# Refining a helical minibinder against a DUF2027 protein

The target is a DUF2027 domain-containing protein from Sphingobacteriaceae, and the binder is a 65-residue design with three helices. All structures and binding outcomes here are computational predictions, and none comes from an assay.

Target sequence: MNLKIGDLVRFVEEPIEGHITSIQANDVIGVTDDTGFEIPVLKTKVTLVHGNMRMPEDELEENTSTSNLPFVDKGIFIGVAGEQKNGVAKFYIINETSFELLVSVSVLSGTKVTGVFGNLIPTHDYAQFYMANFATVGKWPTFHIQIIQHSKTLQPRQQPLSKEFRVKPLDLINSKERVEMLNDKVWLYELDKEEEDIGLDKLKSHFISHRPNK

Starting binder: QRDFSFFFRRILRELERALPRMRWTIEGYEFFRFLRRQAIRHGDRRALREIDRQFRRFAQRRLQQ

The two are predicted to dock like this:
């Protein structure tokens, strides 16, 4: 295909669009977006845009639940939703367990705390506990999250959760994951995972390549 | 404005340390676009140049993965 400098192109595999600003070696072209960033891409991975047509991409899945599902005792997450360009982040606690969750969330400030959320979250449900502007991401607070699992059926004793949680700004460069319950993509953090004593360097390295809590 | 510049430059320092091991992601691309818009909005030309430099290195990773 004859691609030339100035052509408007769209990436095949990503929602990126721009004008060709360089033709490079090895079938690589430089495509400059509307903010001025030039992105290298193989010329086989773009298509010419004829006119100003938007190509919305949406991948929705319908889920079904059935009766007689086994009791699920793990699956408590934090999800952070939002687009940096839209300015607002929403913070959720996501309950994929069969427990009801008694939840308290506070913001830490030195040795003091301020409560920001206190509620029961039903089984297979979620709740928003906080909202913040992406513009202040460096100032987002550390939360203290306390959770007591509750069930009316006979279940093994559970240890309550008591976790400190903070979004690091670099977490936001990691891939979001779709959470069906929210019908949205979020930066996902597992709260009820067993904690291991891991060096900070190892944790940072794995964060860049994988889900934040894996 | 001082609070903005302090936290913003801290983010840029953390990005610099992460760049050698950073993967290309669409979320990372959007994060850099967001940072660039914030630098322009606040007239921070030094931050703008740093963002552009870091993005260039980040974008090179696209062809390596």
């Amino acid at each position: 295909m004859n691609l030339k400098i100035g052509d408007l192109v769209r990436f095949v595999e990503e929602p990126i669009e721009g004008h060709i600003t360089s033709i490079q070696a090895n079938d690589v072209i430089g495509v400059t977006d509307d903010t001025g960033f030039e992105i290298p891409v193989l010329k086989t991975k773009v298509t010419l845009v004829h006119g100003n047509m938007r190509m919305p991409e949406d991948e929705l899945e319908e889920n079904t639940s059935t009766s007689n599902l086994p009791f699920v005792d793990k699956g408590i997450f934090i999800g952070v939703a939002g687009e940096q360009k839209n300015g607002v982040a929403k913070f959720y606690i996501i309950n994929e367990t069969s427990f009801e969750l008694l939840v308290s969330v506070s913001v830490l400030s030195g040795t003091k705390v301020t409560g920001v959320f206190g509620n029961l979250i039903p089984t297979h449900d979620y709740a928003q506990f906080y909202m913040a502007n992406f513009a202040t991401v460096g100032k987002w607070p550390t939360f203290h999250i306390q959770i007591i699992q509750h069930s009316k059926t006979l279940q093994p004793r559970q240890q309550p959760l008591s976790k400190e949680f903070r979004v690091k700004p670099l977490d936001l460069i990691n891939s979001k994951e779709r959470v069906e319950m929210l019908n949205d993509k979020v930066w996902l953090y597992e709260l009820d995972k067993e904690e291991e004593d891991i060096g900070l360097d190892k944790l940072k390295s794995h964060f860049i390549s994988h889900r934040p809590n894996k | 404005q001082r609070d903005f510049s302090f936290f913003f430059r801290r983010i840029l320092r953390e990005l610099e340390r992460a760049l050698p091991r950073m993967r290309w992601t669409i979320e990372g691309y959007e994060f850099f676009r967001f940072l660039r818009r914030q630098a322009i909005r606040h007239g921070d030309r030094r931050a703008l140049r740093e963002i552009d430099r870091q993005f260039r290195r980040f974008a090179q990773r696209r062809l390596q993965q």

Helices 2 and 3 of the starting binder cover the target's Ile16, Phe37, Ile39 and Pro40, with salt bridges to its Glu14, Asp33 and Asp34. Helix 1 and part of helix 2 lean on the target's Pro169, Leu170 and Ile173. Below, residues belong to the binder unless assigned to the target, and the starting design is the first lead.

## Helix 2 and its neighbors

Q38R replaces a helix 2 glutamine that grazes the target's Ala135. Grafting it onto the starting design greatly improves the predicted grip, making this the current lead. The binder adopts a different pose, with Arg38 brushing the target's Glu190. Positive charge probably suits this acidic neighborhood, though so light a contact cannot explain the whole gain.

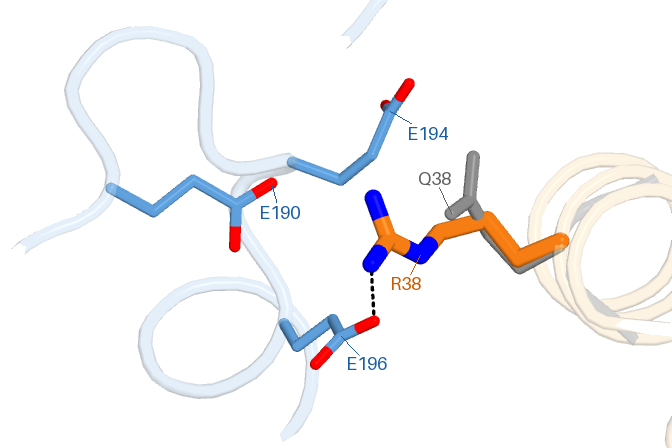
Q38R near target Glu190, Glu194 and Glu196, with the old side chain gray, the new one orange and target residues blue. In every panel, a dashed line is a polar contact in that particular model; the text goes by what most predictions agree on, which may be fewer bonds.

Next comes F8T/R36K/R41S/F55G. Phe8 and Arg41 have no steady contacts, Arg36 hydrogen-bonds to the target's Thr35 backbone, and Phe55 rests on the target's Phe37 and Ile39. Predicted affinity falls far below the current lead's. In the altered pose Lys36 keeps the hydrogen bond, but Gly55 hardly reaches the target. Losing the aromatic ring is a plausible cause, though it is not isolated here.

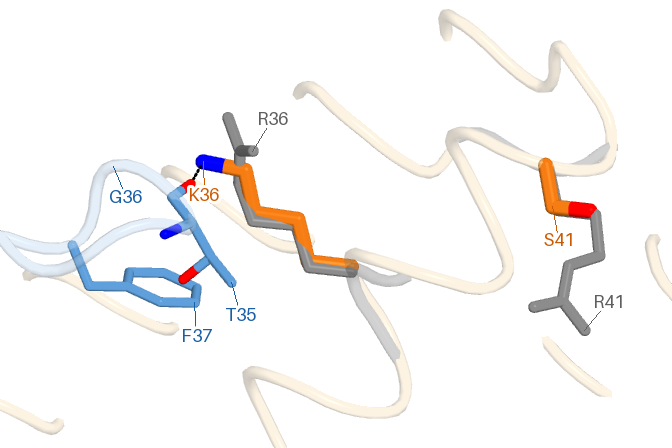
R36K and R41S, with target Thr35, Gly36 and Phe37.

R2V/R10E/R21V/T25V changes helix 1 and loop residues that lack steady target contacts. With it in place, the target is predicted to be engaged far worse, and no reliable pose emerges. Lost contacts cannot explain this, but shedding positive charge may hurt near an acidic surface.

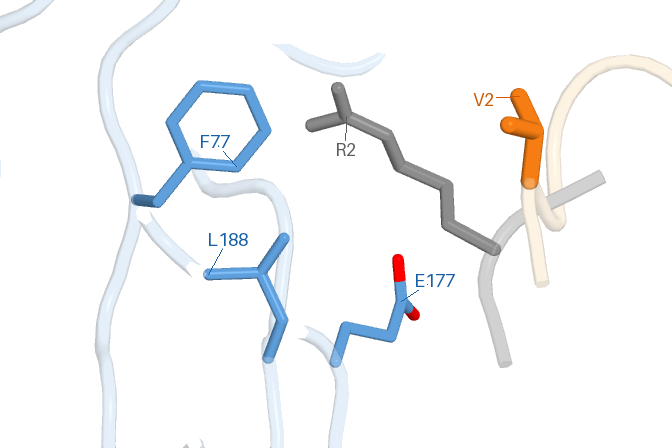
R2V overlaid on the earlier pose, with target Phe77, Glu177 and Leu188.

R38E/R62K alters two arginines. Arg38 brushes the target's Glu190, while Arg62 in helix 3 lies on the target's Phe11 and Val41, pairs with its Glu14 and hydrogen-bonds to its Pro40 backbone. In the modelled complex, this variant binds far less favorably and sits differently. Glu38 only grazes the target's Ala135, and Lys62 keeps the salt bridge but loses the hydrogen bond. Either the charge reversal or the missing bond could be responsible.

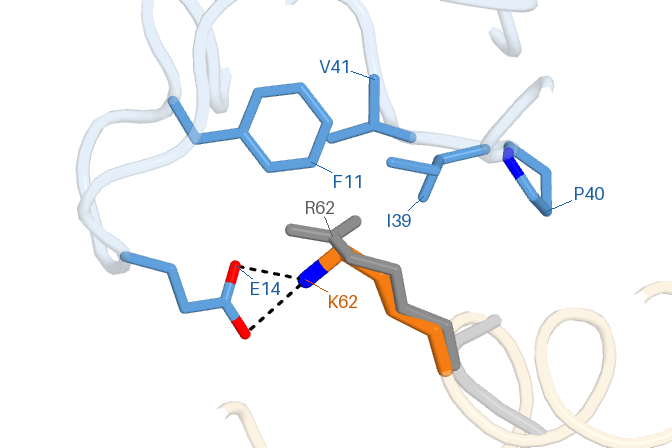
R62K, with target Phe11, Glu14, Pro40 and Val41.

## Helix 1 and the flanks of the interface

R10A trims a helix 1 arginine with no steady partner. The substitution reduces predicted affinity. The pose changes and Ala10 makes no lasting contact either, which suggests that the arginine helps through longer-range attraction.

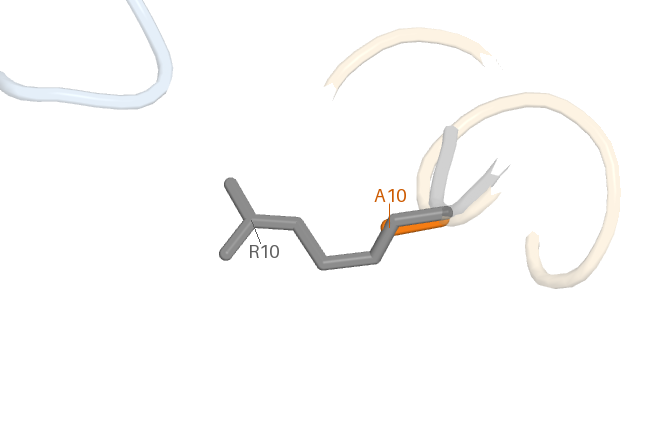
R10A, with no target residue close enough to be drawn.

I51R/R62L changes Ile51, which sits against the target's Phe37, and Arg62, partner of the target's Glu14 and Pro40. Adding it to the current lead greatly loosens the predicted grip, leaving no trustworthy pose. A charge beside an aromatic ring and the loss of arginine's polar bonds may both be costly.

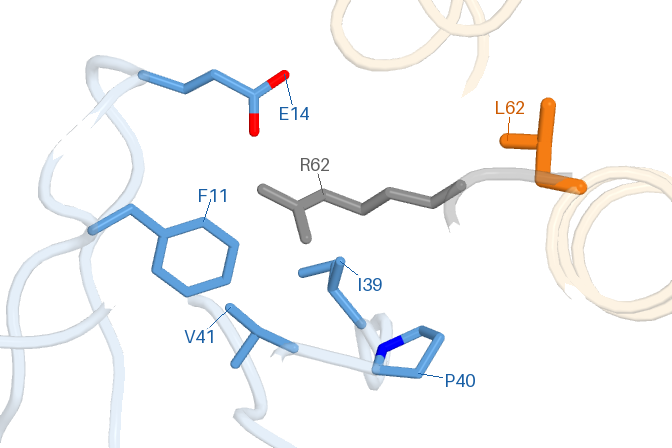
R62L overlaid on the earlier pose, with target Phe11, Glu14, Pro40 and Val41.

I11M/F34L exchanges hydrophobic residues in helices 1 and 2, neither in steady contact with the target. Predicted affinity stays about level, and the current lead is retained. The pose shifts so that Met11 meets the target's Lys204, Leu34 meets its Leu200, and Phe31 touches both. Extra contacts evidently need not bring a gain.

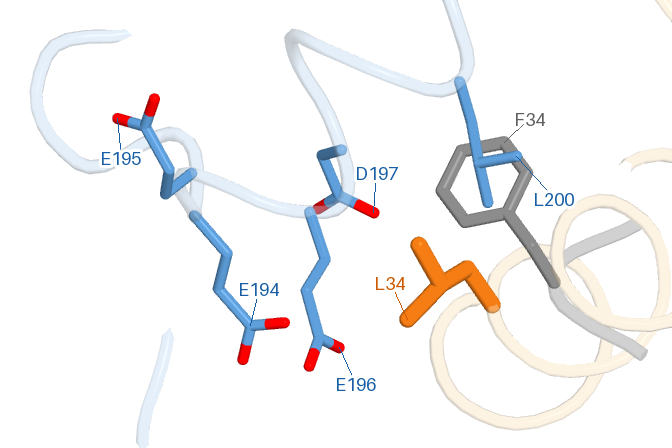
F34L, with target Glu194, Glu196, Asp197 and Leu200.

R33I/R38Q restores the original glutamine at 38 and replaces Arg33, which forms salt bridges with the target's Asp33 and Asp34. With both in place, modelled engagement is far worse. In a different pose, Ile33 still lies on the target's Thr35 and Phe37 but cannot pair with the aspartates, and Gln38 has no steady contact. Undoing the earlier gain could suffice, so Arg33's share is unclear.

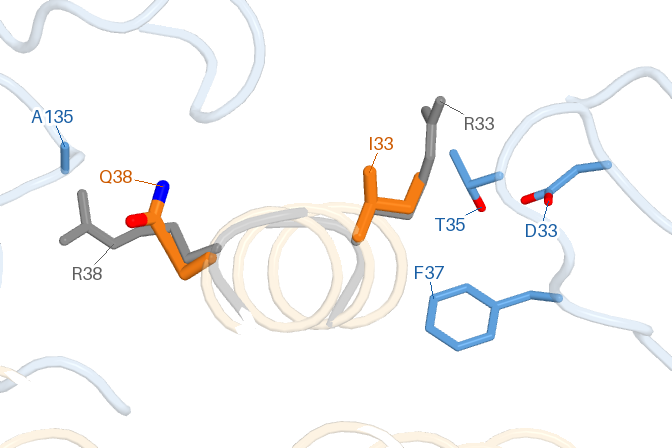
R33I and R38Q, with target Asp33, Thr35, Phe37 and Ala135.

R41L replaces a helix 2 arginine that has no lasting partner. In the model, the variant binds about as favorably as the current lead and is not adopted. With a shift in pose, Leu41 settles against the target's Phe77 and Leu188, and Arg33 gains a salt bridge to its Glu180. These gains may merely offset the lost charge.

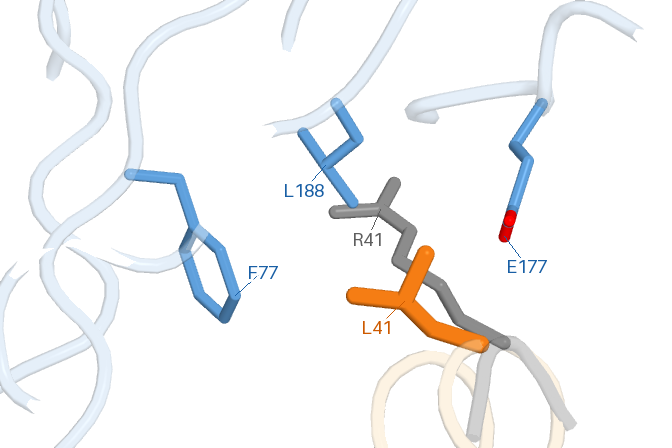
R41L, with target Phe77, Glu177 and Leu188.

Q1E/R2K/M22H/F55M changes the first two residues, which make no steady contact, Met22, which skims the target's Phe207, and Phe55, on the target's Phe37 and Ile39. The combination sharply reduces predicted affinity and yields no dependable pose. Flexible methionine may be a poor substitute for the ring, although the other changes could contribute.

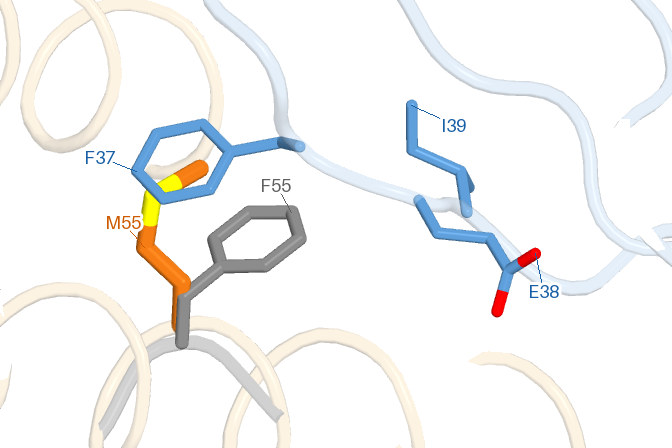
F55M overlaid on the earlier pose, with target Phe37, Glu38 and Ile39.

## The faces of helices 2 and 3

I26L/F31Y alters Ile26, which rests on the target's Pro15 and Ile16, and Phe31, which has no steady contact. Grafting on the pair improves the predicted grip, and the variant becomes the current lead. Leu26 keeps the same partners, while Tyr31 lies against the target's Leu69, Pro70 and Val72 and hydrogen-bonds to the Pro70 backbone. A ring that can also donate a hydrogen bond likely suits this loop, though neither change is tested alone. In the shifted pose, Arg10 pairs with the target's Asp73, and Arg38 and Arg41 with its Glu96.

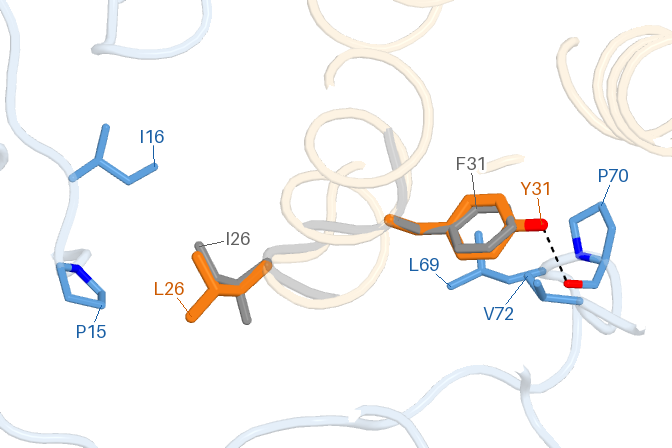
I26L and F31Y, with target Pro15, Ile16, Leu69, Pro70 and Val72.

R10P/R33S/R41M/A59I replaces the arginines paired with the target's Asp73, Asp33, Asp34 and Glu96, plus an alanine grazing its Pro40. Computed affinity falls steeply, and the binder cannot be placed with confidence. None of the replacements can form those salt bridges, and proline probably disrupts helix 1.

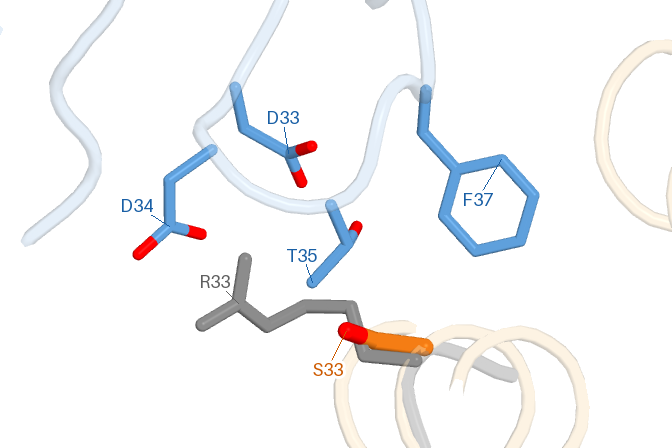
R33S overlaid on the earlier pose, with target Asp33, Asp34, Thr35 and Phe37.

F55N changes only the ring lying on the target's Phe37 and Ile39. With asparagine there, the target is predicted to be engaged far worse, with no reliable pose. This hydrophobic patch appears to need a large nonpolar partner, consistent with the glycine and methionine variants.

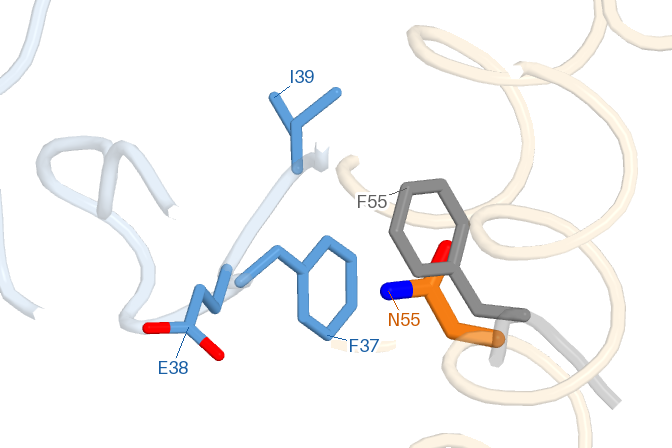
F55N, with target Phe37, Glu38 and Ile39.

In R10I/L15V/Y29R/D52F, the outgoing Arg10 bonds to the target's Phe71 backbone and Asp73, Leu15 touches its Pro70, and Asp52 skims its Phe37. Tyr29 covers the target's Ile16 and Ile39 and hydrogen-bonds to its Asp33. The modelled variant binds far less favorably and has no convincing pose. Losing Tyr29's ring or Arg10's charge could each explain that.

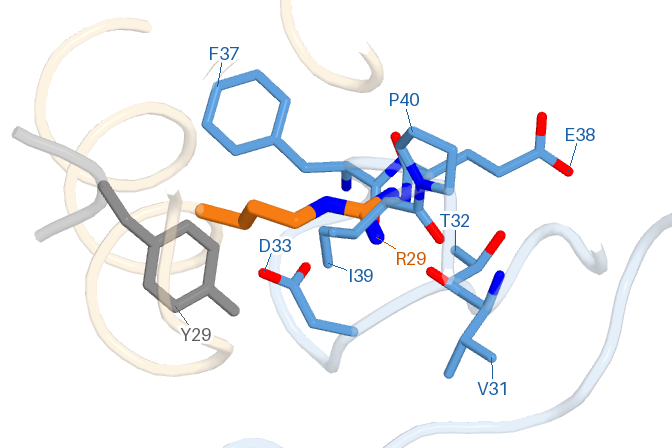
Y29R overlaid on the earlier pose, with target Asp33, Phe37 and Ile39.

## The rim of the interface

E27A shortens a helix 2 glutamate that hydrogen-bonds to the target's Ser65 and touches its Leu69. The substitution enhances predicted affinity and is carried forward. Ala27 only brushes the target's Thr64, Ser65, Thr66 and Leu69. Removing a negative charge near an acidic target may be worth more than the hydrogen bond.

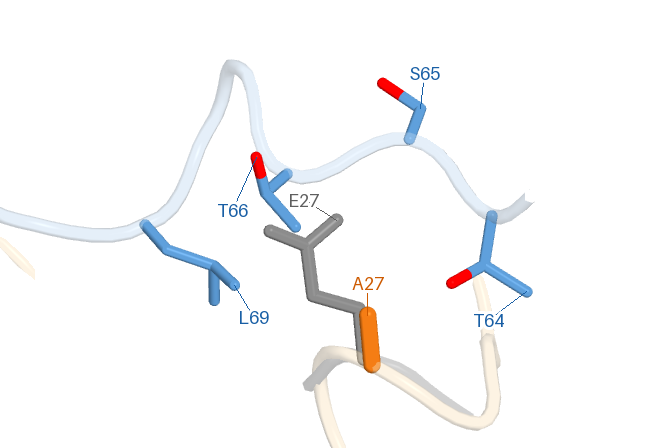
E27A, with target Thr64, Ser65, Thr66 and Leu69.

F7V shrinks a helix 1 ring that rests on the target's Val72 and Lys74. Introducing it into the current lead loosens the predicted grip. Val7 merely grazes the target's Glu196, and as the pose shifts, Arg10 and Arg38 lose their salt bridges. The ring probably holds the binder in position for those pairings.

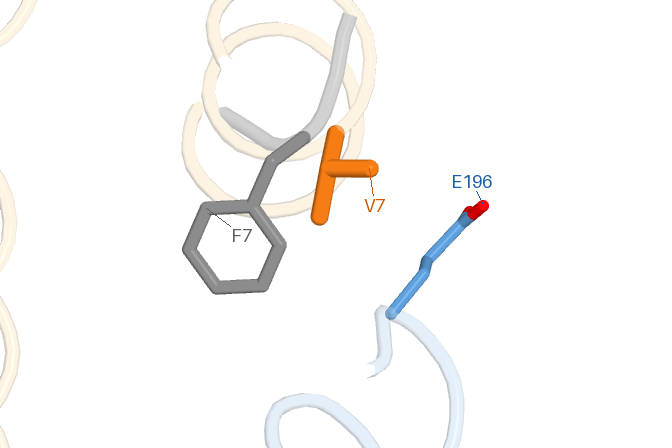
F7V, with target Glu196.

F6R/R23G/R36K/I40R changes Phe6, which touches the target's Glu194, Arg36, which bonds to its Thr35 backbone, and Arg23 and Ile40, which lack steady contacts. Predicted affinity rises, giving a new lead. Arg6 forms salt bridges with the target's Glu194 and Glu196, and Arg10 also reaches that Glu194. Lys36 preserves the backbone bond, Arg40 adds another to the same threonine, and Gly23 stays unengaged. Better charge matching is a likely reason, but no single change can be credited.

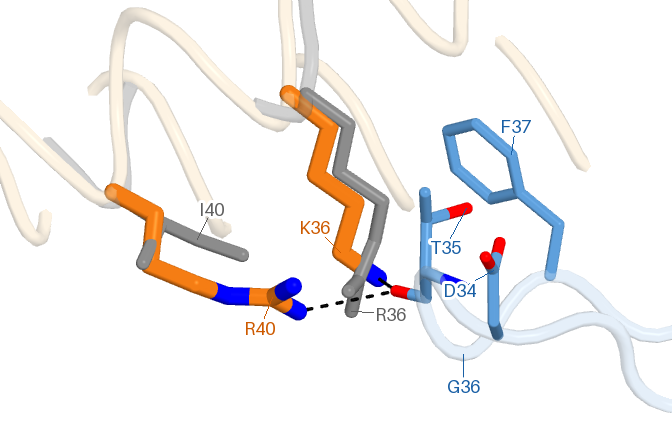
R36K and I40R, with target Asp34, Thr35, Gly36 and Phe37.

## What the target asks of a binder

The best design overall carries F6R/R23G/I26L/E27A/F31Y/R36K/Q38R/I40R. It has a confidently modelled interface and is predicted to bind far better than the start.

Final binder: QRDFSRFFRRILRELERALPRMGWTLAGYEYFRFLKRRARRHGDRRALREIDRQFRRFAQRRLQQ

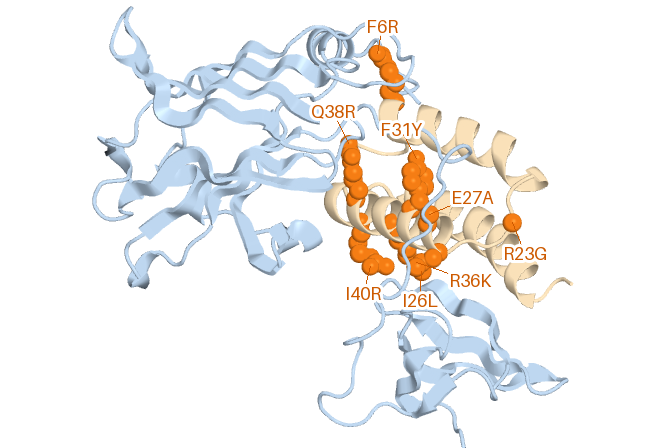
The final complex, with the target pale blue, the binder pale orange and side chains that differ from the start as orange spheres.

The predictions favor aromatic anchors surrounded by positive charge. Single changes support phenylalanine at 55, over the target's Phe37 and Ile39, and at 7, against its Val72 and Lys74. They also support arginine at 38 and 10, which finally pair with the target's Glu96, Asp73 and Glu194, and alanine over glutamate at 27.

Evidence from combined changes is less direct. It favors tyrosines at 29 and 31, which both pack and hydrogen-bond, and a nonpolar residue at 51. It also favors arginines at 6, 33 and 62 facing the target's carboxylates, and hydrogen-bond donors at 36 and 40 for its Thr35 backbone.

The models argue against shrinking the aromatic anchors, adding acidic residues, or stripping arginines from the binding face, even one without an obvious partner. Extra hydrophobic contact at the edges brings no predicted gain by itself.